An arginine, flanked by other arginines on the same β-strand, marked the binding site on the target, a PAE0736-like N-terminal domain-containing protein from Thermoproteus. Arginine offers a partner both a positive tip for salt bridges and a long hydrocarbon stem to lean on. The binder was a nanobody of 121 residues. All structures and statements about binding here came from computation, not experiment.

Target sequence: MAVILATTIGGKEAAIARDLCDCLYGQGDTAVVCEPISPGVFYAKFSDKSVLDRCLSMKYFKAMIKRVELYDGVSDSAPSQGYSRARRVGKYIFIKF

Starting nanobody: QVQLQESGGGLVQAGGSLRLSCAASGRIRVILIFGWYRQAPGKERELVATISYGGSTNYADSVRGRFTIARDNAKNTVYLQMNSLNPEDTAVYYCNAELILEGSPDEEWYWGQGTQVTVSS

This is the structural model for those sequences.
């Protein structure tokens, strides 16, 4: 499982996150999780990068999503080891191994 | 991006001293906390010492009185002076930094690659 951190227009993050997970699920990625974090920011957990890229290439998502950053994991606290870089966004910590 | 580079490790006899350094490079606004951690073979990584930007320090019980952490904010560098070394101090020592990059409000954490310290009897 991998994670993206995505930036949108503020106030639309919950709807866009839901729409993205609907696309991922509809394309066969059944283990997806998409959560709004803060105004204009959401994350999505996914298992298939090719499915994600197909969804993100759609006109709707290209128009609504400003930035996407790839991470290896997300948690509610910074681990003491097992990563090279971590970043706090809201109440979540995004991790690169 | 940030890179943490440790140096100063090596082989030393029991009772000896070593000084570790870790330099952080990159476009860094502030390093909030530097830390030294260590990991011996077959053991979990453990905290050795931390130092805040303002100079507040914390030490593991096993090293208090023997090790001193210090930082040079102008050089973005942290040091670990290790005195009265014993074989149980043998480990890979890792630098850790909690920081904020220029142009970002977000806290980030980085680890160095580690430097080996070996204390022989």
């Amino acid at each position: 499982m991998a994670v993206i951190l995505a930036t949108t227009i503020g106030g639309k993050e919950a709807a866009i996150a839901r729409d993205l997970c609907d696309c991922l699920y509809g394309q066969g990625d059944t283990a997806v999780v998409c959560e709004p974090i803060s105004p204009g920011v959401f994350y999505a957990k996914f298992s298939d990068k090719s499915v994600l890229d197909r969804c993100l290439s759609m006109k709707y998502f290209k128009a609504m999503i400003k930035r996407v950053e790839l991470y290896d994991g997300v948690s509610d606290s910074a681990p003491s080891q097992g990563y090279s870089r971590a970043r706090r966004v809201g109440k979540y910590i995004f991790i690169k191994f | 991006q940030v890179q943490l580079q440790e140096s100063g490790g090596g082989l030393v006899q029991a009772g000896g001293s070593l000084r570790l350094s870790c330099a952080a490079s990159g476009r860094i606004r502030v390093i909030l906390i530097f830390g030294w951690y260590r990991q011996a073979p077959g053991k979990e990584r453990e905290l050795v010492a931390t130092i805040s930007y303002g100079g507040s320090t914390n030490y593991a019980d096993s090293v208090r009185g023997r090790f001193t952490i210090a930082r040079d904010n102008a050089k973005n560098t942290v040091y670990l002076q290790m005195n009265s070394l014993n074989p149980e101090d043998t480990a890979v020592y890792y630098c850790n930094a909690e920081l904020i990059l220029e142009g970002s409000p977000d806290e980030e954490w980085y680890w160095g690659q580690g430097t080996q310290v070996t204390v022989s009897s």

Numbering ran sequentially along each chain, without an antibody scheme. The strand's arginines were target Arg85, Arg87 and Arg88, and the nanobody's CDR3 loop lay alongside them. Binder Glu107, Trp109 and framework Trp111 made backbone hydrogen bonds with target Arg88, Ala86 and Ser84, respectively, while framework Arg45 met target Gln81. Each trial mutated the best design so far, called the template.

In trial 1, p.Asp106Ile with p.Glu108Asp weakened predicted binding. In the template, binder Asp106 formed a salt bridge with target Arg87, and Glu108 formed one with Arg85. Isoleucine removed a charge and aspartate shortened a side chain, perhaps straining both pairings, but the variant could not be placed reliably on the target.

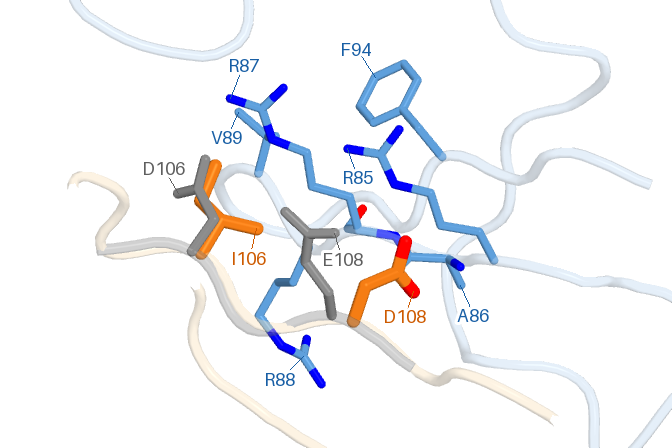
p.Asp106Ile and p.Glu108Asp overlaid on the template's pose near target Arg85 and Arg87, with old side chains gray, new ones orange and target residues blue. Only one of the repeated predictions is pictured each time, with dashes for its possible hydrogen bonds; the text goes by what most predictions agree on, which may be fewer bonds.

Once trial 2 introduced p.Phe34Met and p.Glu107Gln, the binder was predicted to grip more loosely. Binder Phe34, in CDR1, had no lasting target contact. Glutamine kept the shape of Glu107 but lacked the charge that had paired with target Arg88. No dependable pose emerged to show which change mattered.

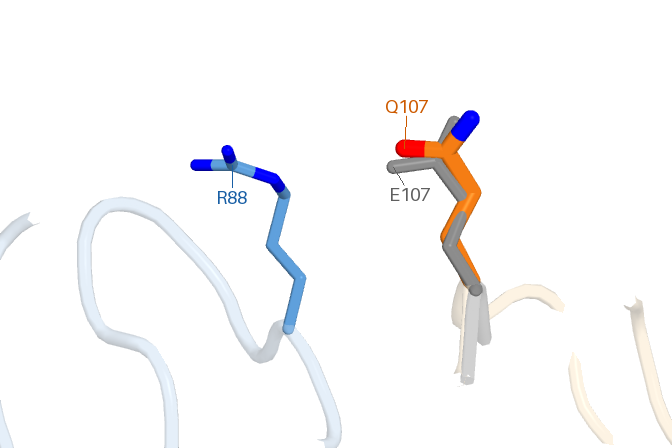
p.Glu107Gln beside target Arg88.

Relative to the template, trial 3, with p.Asp106Leu, p.Glu107Tyr and p.Tyr110Gln, was predicted to bind worse. It gave up the acids facing target Arg87 and Arg88, along with the ring of binder Tyr110, which had rested against Arg85 and hydrogen-bonded to it. The replacements' contacts remained uncertain.

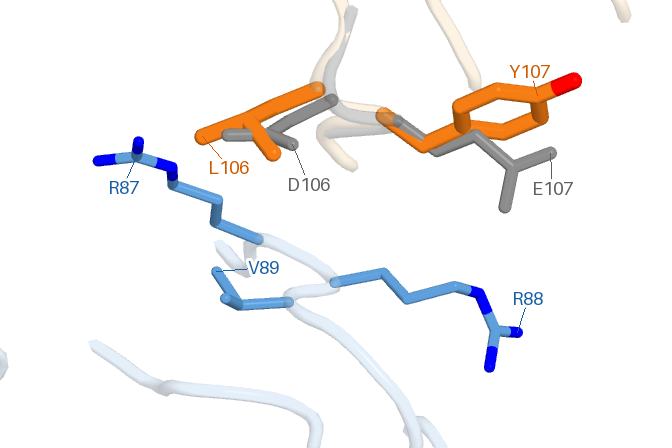
p.Glu107Tyr and p.Asp106Leu overlaid on the template's pose near target Arg87, Arg88 and Val89.

Trial 4 combined p.Asp106Ala, p.Trp109Tyr and p.Tyr110Thr, and was predicted to destabilize the complex. Binder Trp109 had lain against target Tyr83, Ala86, Arg88 and Ile93. All the new side chains were smaller, and lost surface may have added to the lost charge at 106, although no trustworthy pose supported this.

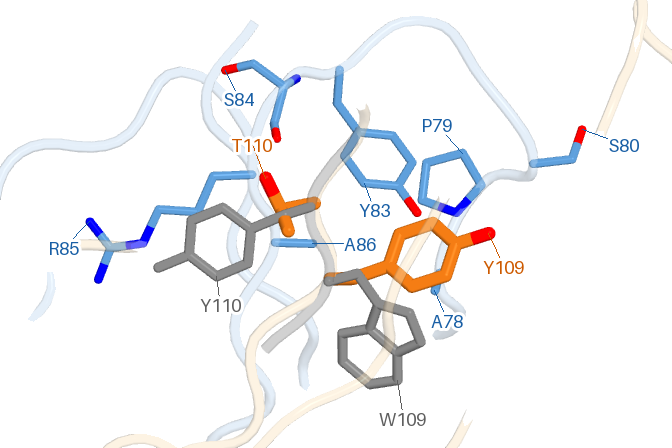
p.Trp109Tyr and p.Tyr110Thr overlaid on the template's pose near target Tyr83, Arg85 and Ala86.

For p.Glu107Leu with p.Tyr110Arg, in trial 5, predicted affinity declined. Leucine could not replace the salt bridge to target Arg88, and the new arginine put a positive charge where a ring had covered Arg85. Repulsion was plausible, but the binder's position was unresolved.

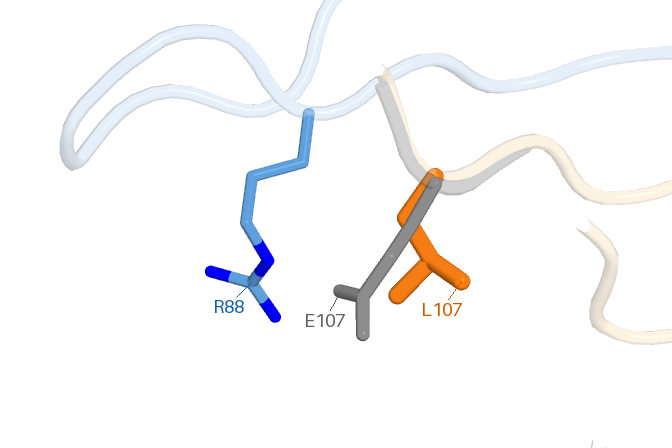
p.Glu107Leu overlaid on the template's pose beside target Arg88.

In trial 6, p.Glu107Lys with p.Tyr110Phe strengthened predicted binding, and this variant became the template. Binder Lys107 lost the salt bridge to target Arg88 but kept the backbone hydrogen bond. Phe110 still lay against Arg85, without tyrosine's hydrogen bond. These losses did not explain the gain, though they suggested that neither side-chain bond was essential. In this template, binder Glu108 paired with both Arg85 and Arg87.

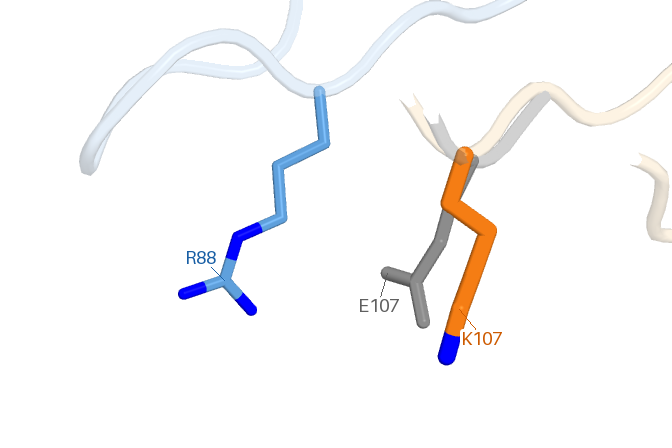
p.Glu107Lys beside target Arg88.

With p.Asn96Gln, p.Asp106Tyr, p.Lys107Trp and p.Phe110Leu, trial 7 was expected to hold the target far more loosely. Binder Asn96 had only grazed target Tyr83. The other mutations removed an acid from Arg87, added bulk beside Arg88 and took the ring off Arg85. Without a credible pose, their effects could not be separated.

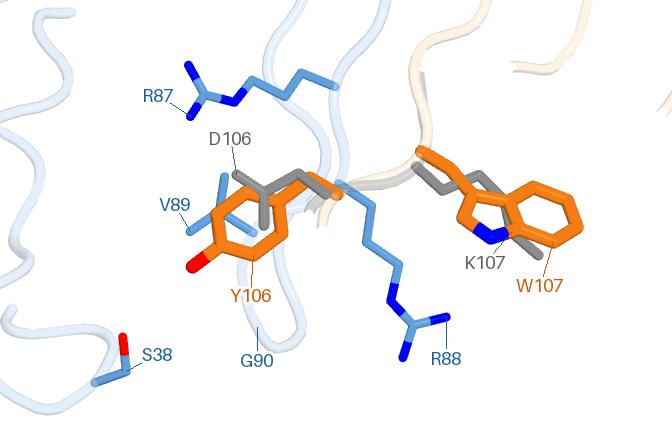
p.Lys107Trp and p.Asp106Tyr overlaid on the template's pose near target Arg87, Arg88 and Val89.

Trial 8, pairing p.Asp106Trp with p.Lys107Glu, was computed to bind far worse than the template. Tryptophan removed the salt bridge from binder position 106 to target Arg87, while glutamate restored the acid that had originally paired with Arg88. Restoring that charge was evidently not enough, and no reliable complex was modelled.

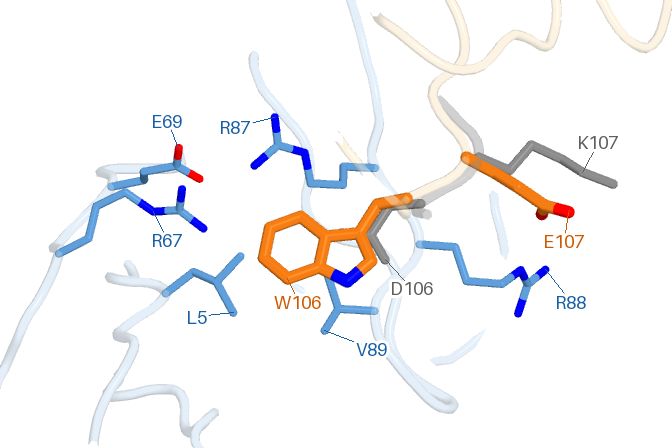
p.Asp106Trp and p.Lys107Glu near target Leu5, Arg87, Arg88 and Val89.

The combination of p.Lys107Glu, p.Glu108Asp and p.Trp109Ile in trial 9 greatly destabilized the predicted complex. It shortened the binder acid that reached target Arg85 and Arg87, and shrank the side chain covering Tyr83, Ala86 and Arg88. The new contacts could not be established.

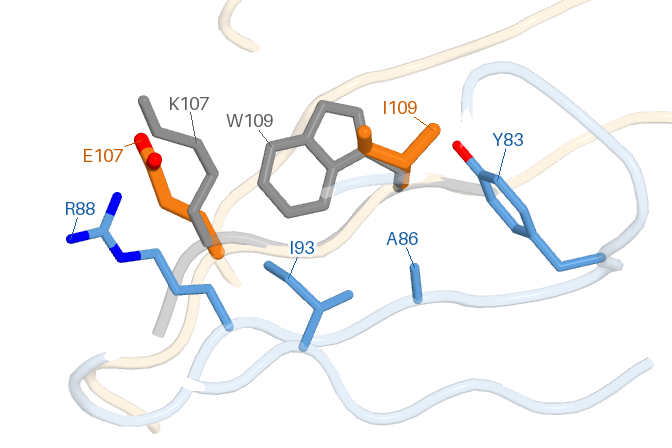
p.Trp109Ile and p.Lys107Glu overlaid on the template's pose near target Tyr83, Ala86 and Arg88.

Predicted affinity fell steeply in trial 10, which carried p.Phe34Met, p.Glu102Arg, p.Trp109Glu and p.Phe110Tyr. Binder positions 34 and 102 had no persistent target contacts, and tyrosine kept a ring at 110. Glutamate at 109 put a charge where tryptophan had covered target Tyr83 and Ala86, a possible penalty that the uncertain pose could not confirm.

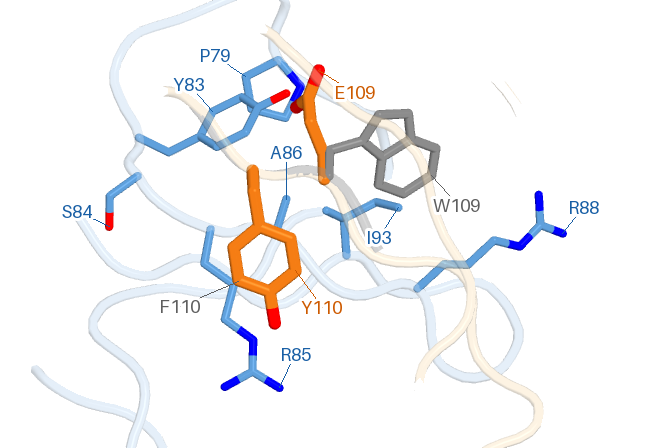
p.Trp109Glu and p.Phe110Tyr overlaid on the template's pose near target Tyr83, Arg85 and Ala86.

In trial 11, p.Ile33Thr, p.Phe34Met, p.Lys107Gln and p.Phe110Tyr together weakened predicted binding. The CDR1 residues stayed clear of steady contact. Binder Gln107 kept the backbone bond and added a hydrogen bond to target Arg88, while Tyr110 regained one to Arg85. However, binder Glu108 lost its salt bridge to Arg87, which may have outweighed these additions.

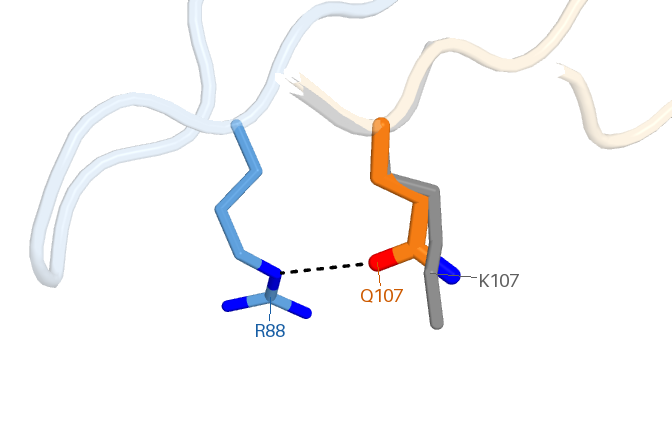
p.Lys107Gln beside target Arg88.

After p.Phe34Met, p.Gly103Asp, p.Lys107Leu and p.Phe110Tyr, in trial 12, the modelled grip was much looser. Binder Gly103 had no regular target contact, but replacing a glycine can restrict how a loop bends. That might have disturbed the backbone bond from position 107 to target Arg88, though no convincing pose was found.

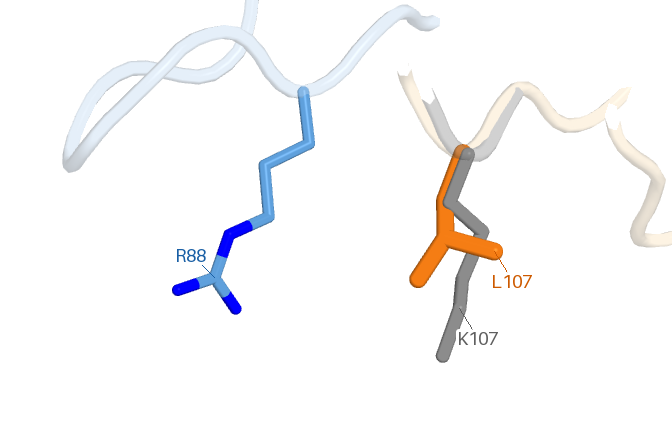
p.Lys107Leu overlaid on the template's pose beside target Arg88.

Trial 13, with p.Asp106Trp, p.Glu108Asp, p.Trp109Ile and p.Phe110Tyr, was predicted to bind better, and it became the template. Binder Trp106 exchanged a salt bridge for packing against target Leu5, Val41 and Val89, while still touching Arg87. Asp108 kept the bridge to Arg87 but not to Arg85. Ile109 no longer packed against Arg88, yet retained Tyr83, Ala86 and the backbone bond. Tyr110 lay against Arg85, and binder Arg45 regained a backbone hydrogen bond to target Gln81.

Covering the nonpolar patch with a large ring was a plausible source of the gain, but no mutation was tested alone. Trp106 had appeared in trial 8, and Asp108 with Ile109 in trial 9, each time beside Glu107 and Phe110. Their value therefore seemed to depend on their neighbours.

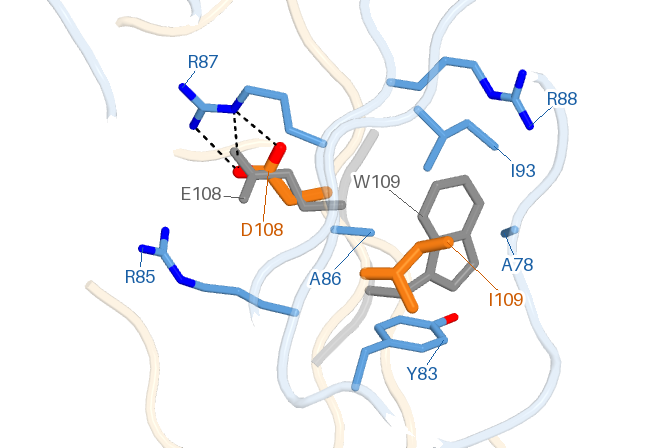
p.Trp109Ile and p.Glu108Asp near target Tyr83, Ala86 and Arg87.

Trial 14 brought p.Ser104Asn, p.Asp108Trp, p.Ile109Pro and p.Tyr110Phe, and was predicted to destabilize the complex severely. Binder Ser104 had merely brushed target Arg87, but Asp108 had supplied its salt bridge. Proline also lacks the backbone NH used in strand pairing, so it may have disrupted the bond to target Ala86. The variant had no dependable placement.

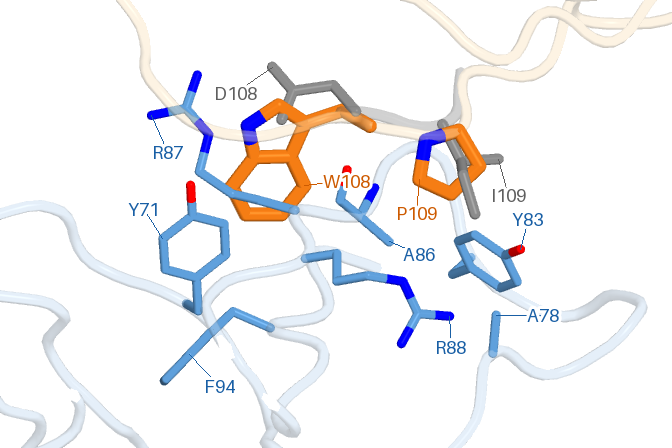
p.Ile109Pro and p.Asp108Trp overlaid on the template's pose near target Tyr83, Ala86 and Arg87.

For p.Asp108Glu, p.Ile109Leu and p.Tyr110Arg, in trial 15, computed affinity dropped sharply. The first two were conservative, although leucine lacks the β-branching that suits isoleucine to a strand. As in trial 5, an arginine replaced the ring facing target Arg85 and the pose was unresolved, consistent with repulsion but not proof of it.

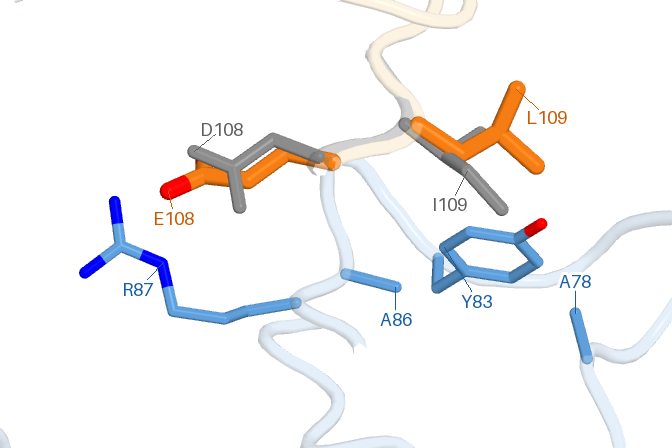
p.Ile109Leu and p.Asp108Glu overlaid on the template's pose near target Tyr83, Ala86 and Arg87.

In trial 16, p.Trp106Glu, p.Asp108Glu, p.Ile109Tyr and p.Tyr110Trp greatly weakened predicted binding. A charged side chain replaced the ring covering target Leu5, Val41 and Val89, while larger residues faced Ala86 and Arg85. Lost nonpolar packing or crowding could have been responsible, but the model gave no firm contacts.

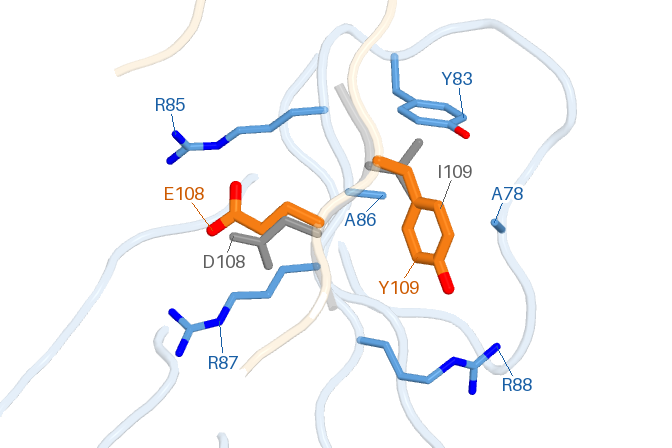
p.Ile109Tyr and p.Asp108Glu near target Tyr83, Ala86 and Arg87.

Once trial 17 made p.Ile33Thr, p.Tyr53Lys and p.Leu101Gln, the binder was predicted to grip more tightly, and this became the template. Binder positions 33, in CDR1, and 53, in CDR2, had no sustained target contact before or after. Gln101 only skimmed target Arg87, as leucine had, and binder Ile109 lost its packing against target Tyr83. The contacts did not account for the improvement.

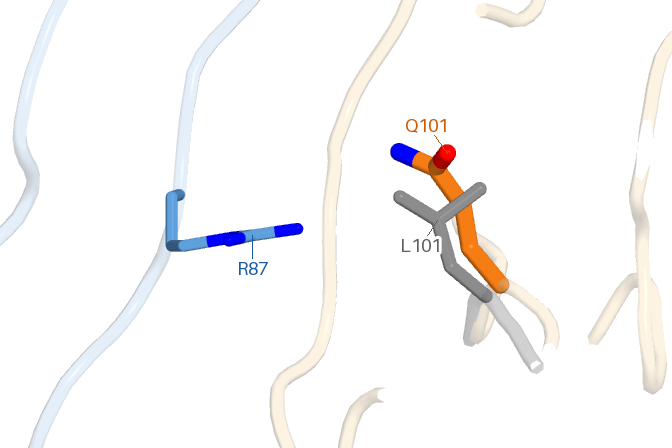
p.Leu101Gln beside target Arg87.

Against that template, trial 18, with p.Lys107Asn, p.Asp108Glu and p.Tyr110Phe, was expected to bind far worse. Binder Asn107 kept the backbone bond to target Arg88, Glu108 bridged both Arg85 and Arg87, and Phe110 stayed against Arg85. Binder Tyr37 gained packing on target Ser80, Ile109 did so on Ala86, and Glu98 gained a salt bridge to Arg88. Yet binder Trp106 lost contact with target Val41. A poorer seat for that ring may have mattered, though it hardly explained so large a decline.

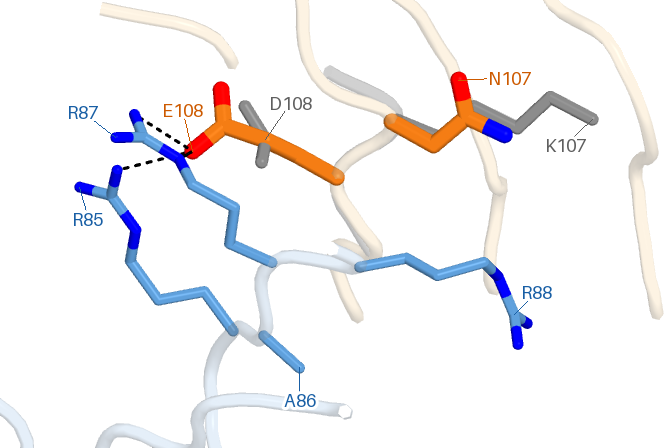
p.Asp108Glu and p.Lys107Asn near target Arg85, Arg87 and Arg88.

The best design was the template from trial 17, with a confidently modelled interface and far better predicted binding than the start. It carried p.Ile33Thr, p.Tyr53Lys, p.Leu101Gln, p.Asp106Trp, p.Glu107Lys, p.Glu108Asp and p.Trp109Ile.

Final nanobody: QVQLQESGGGLVQAGGSLRLSCAASGRIRVILTFGWYRQAPGKERELVATISKGGSTNYADSVRGRFTIARDNAKNTVYLQMNSLNPEDTAVYYCNAELIQEGSPWKDIYWGQGTQVTVSS

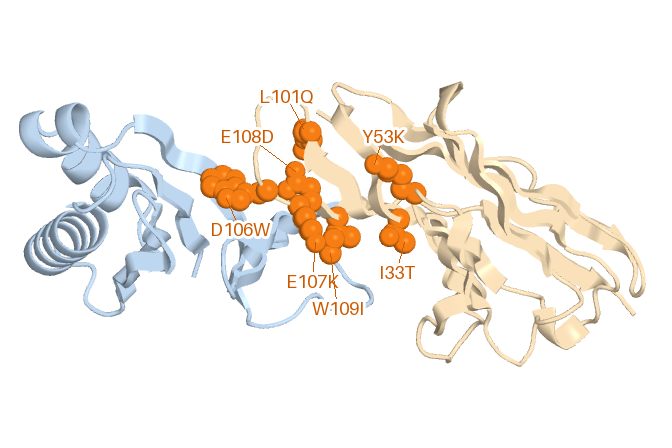
The final complex, with the target pale blue, the binder pale orange and side chains that differ from the start as orange spheres.

The predictions favored a binder that paired its backbone with the target's strand, through positions 107, 109 and 111 opposite Arg88, Ala86 and Ser84. On that frame, they favored tryptophan at 106 over target Leu5, Val41, Arg87 and Val89, lysine at 107, a short acid at 108 for Arg87, isoleucine at 109, and an aromatic ring at 110 against Arg85. Framework Trp111 and Arg45 completed the interface at target Tyr83 and Gln81.

The predictions disfavored combinations that put proline or a charge at 109, removed the ring or the acid from 110 and 108 respectively, or replaced Lys107 or Trp106. Because mutations always came in groups, these preferences were inferences that depended on context. Extra salt bridges did not guarantee better predicted binding, even on this arginine-rich site, where the best design combined strand pairing and nonpolar packing with a well-placed acid.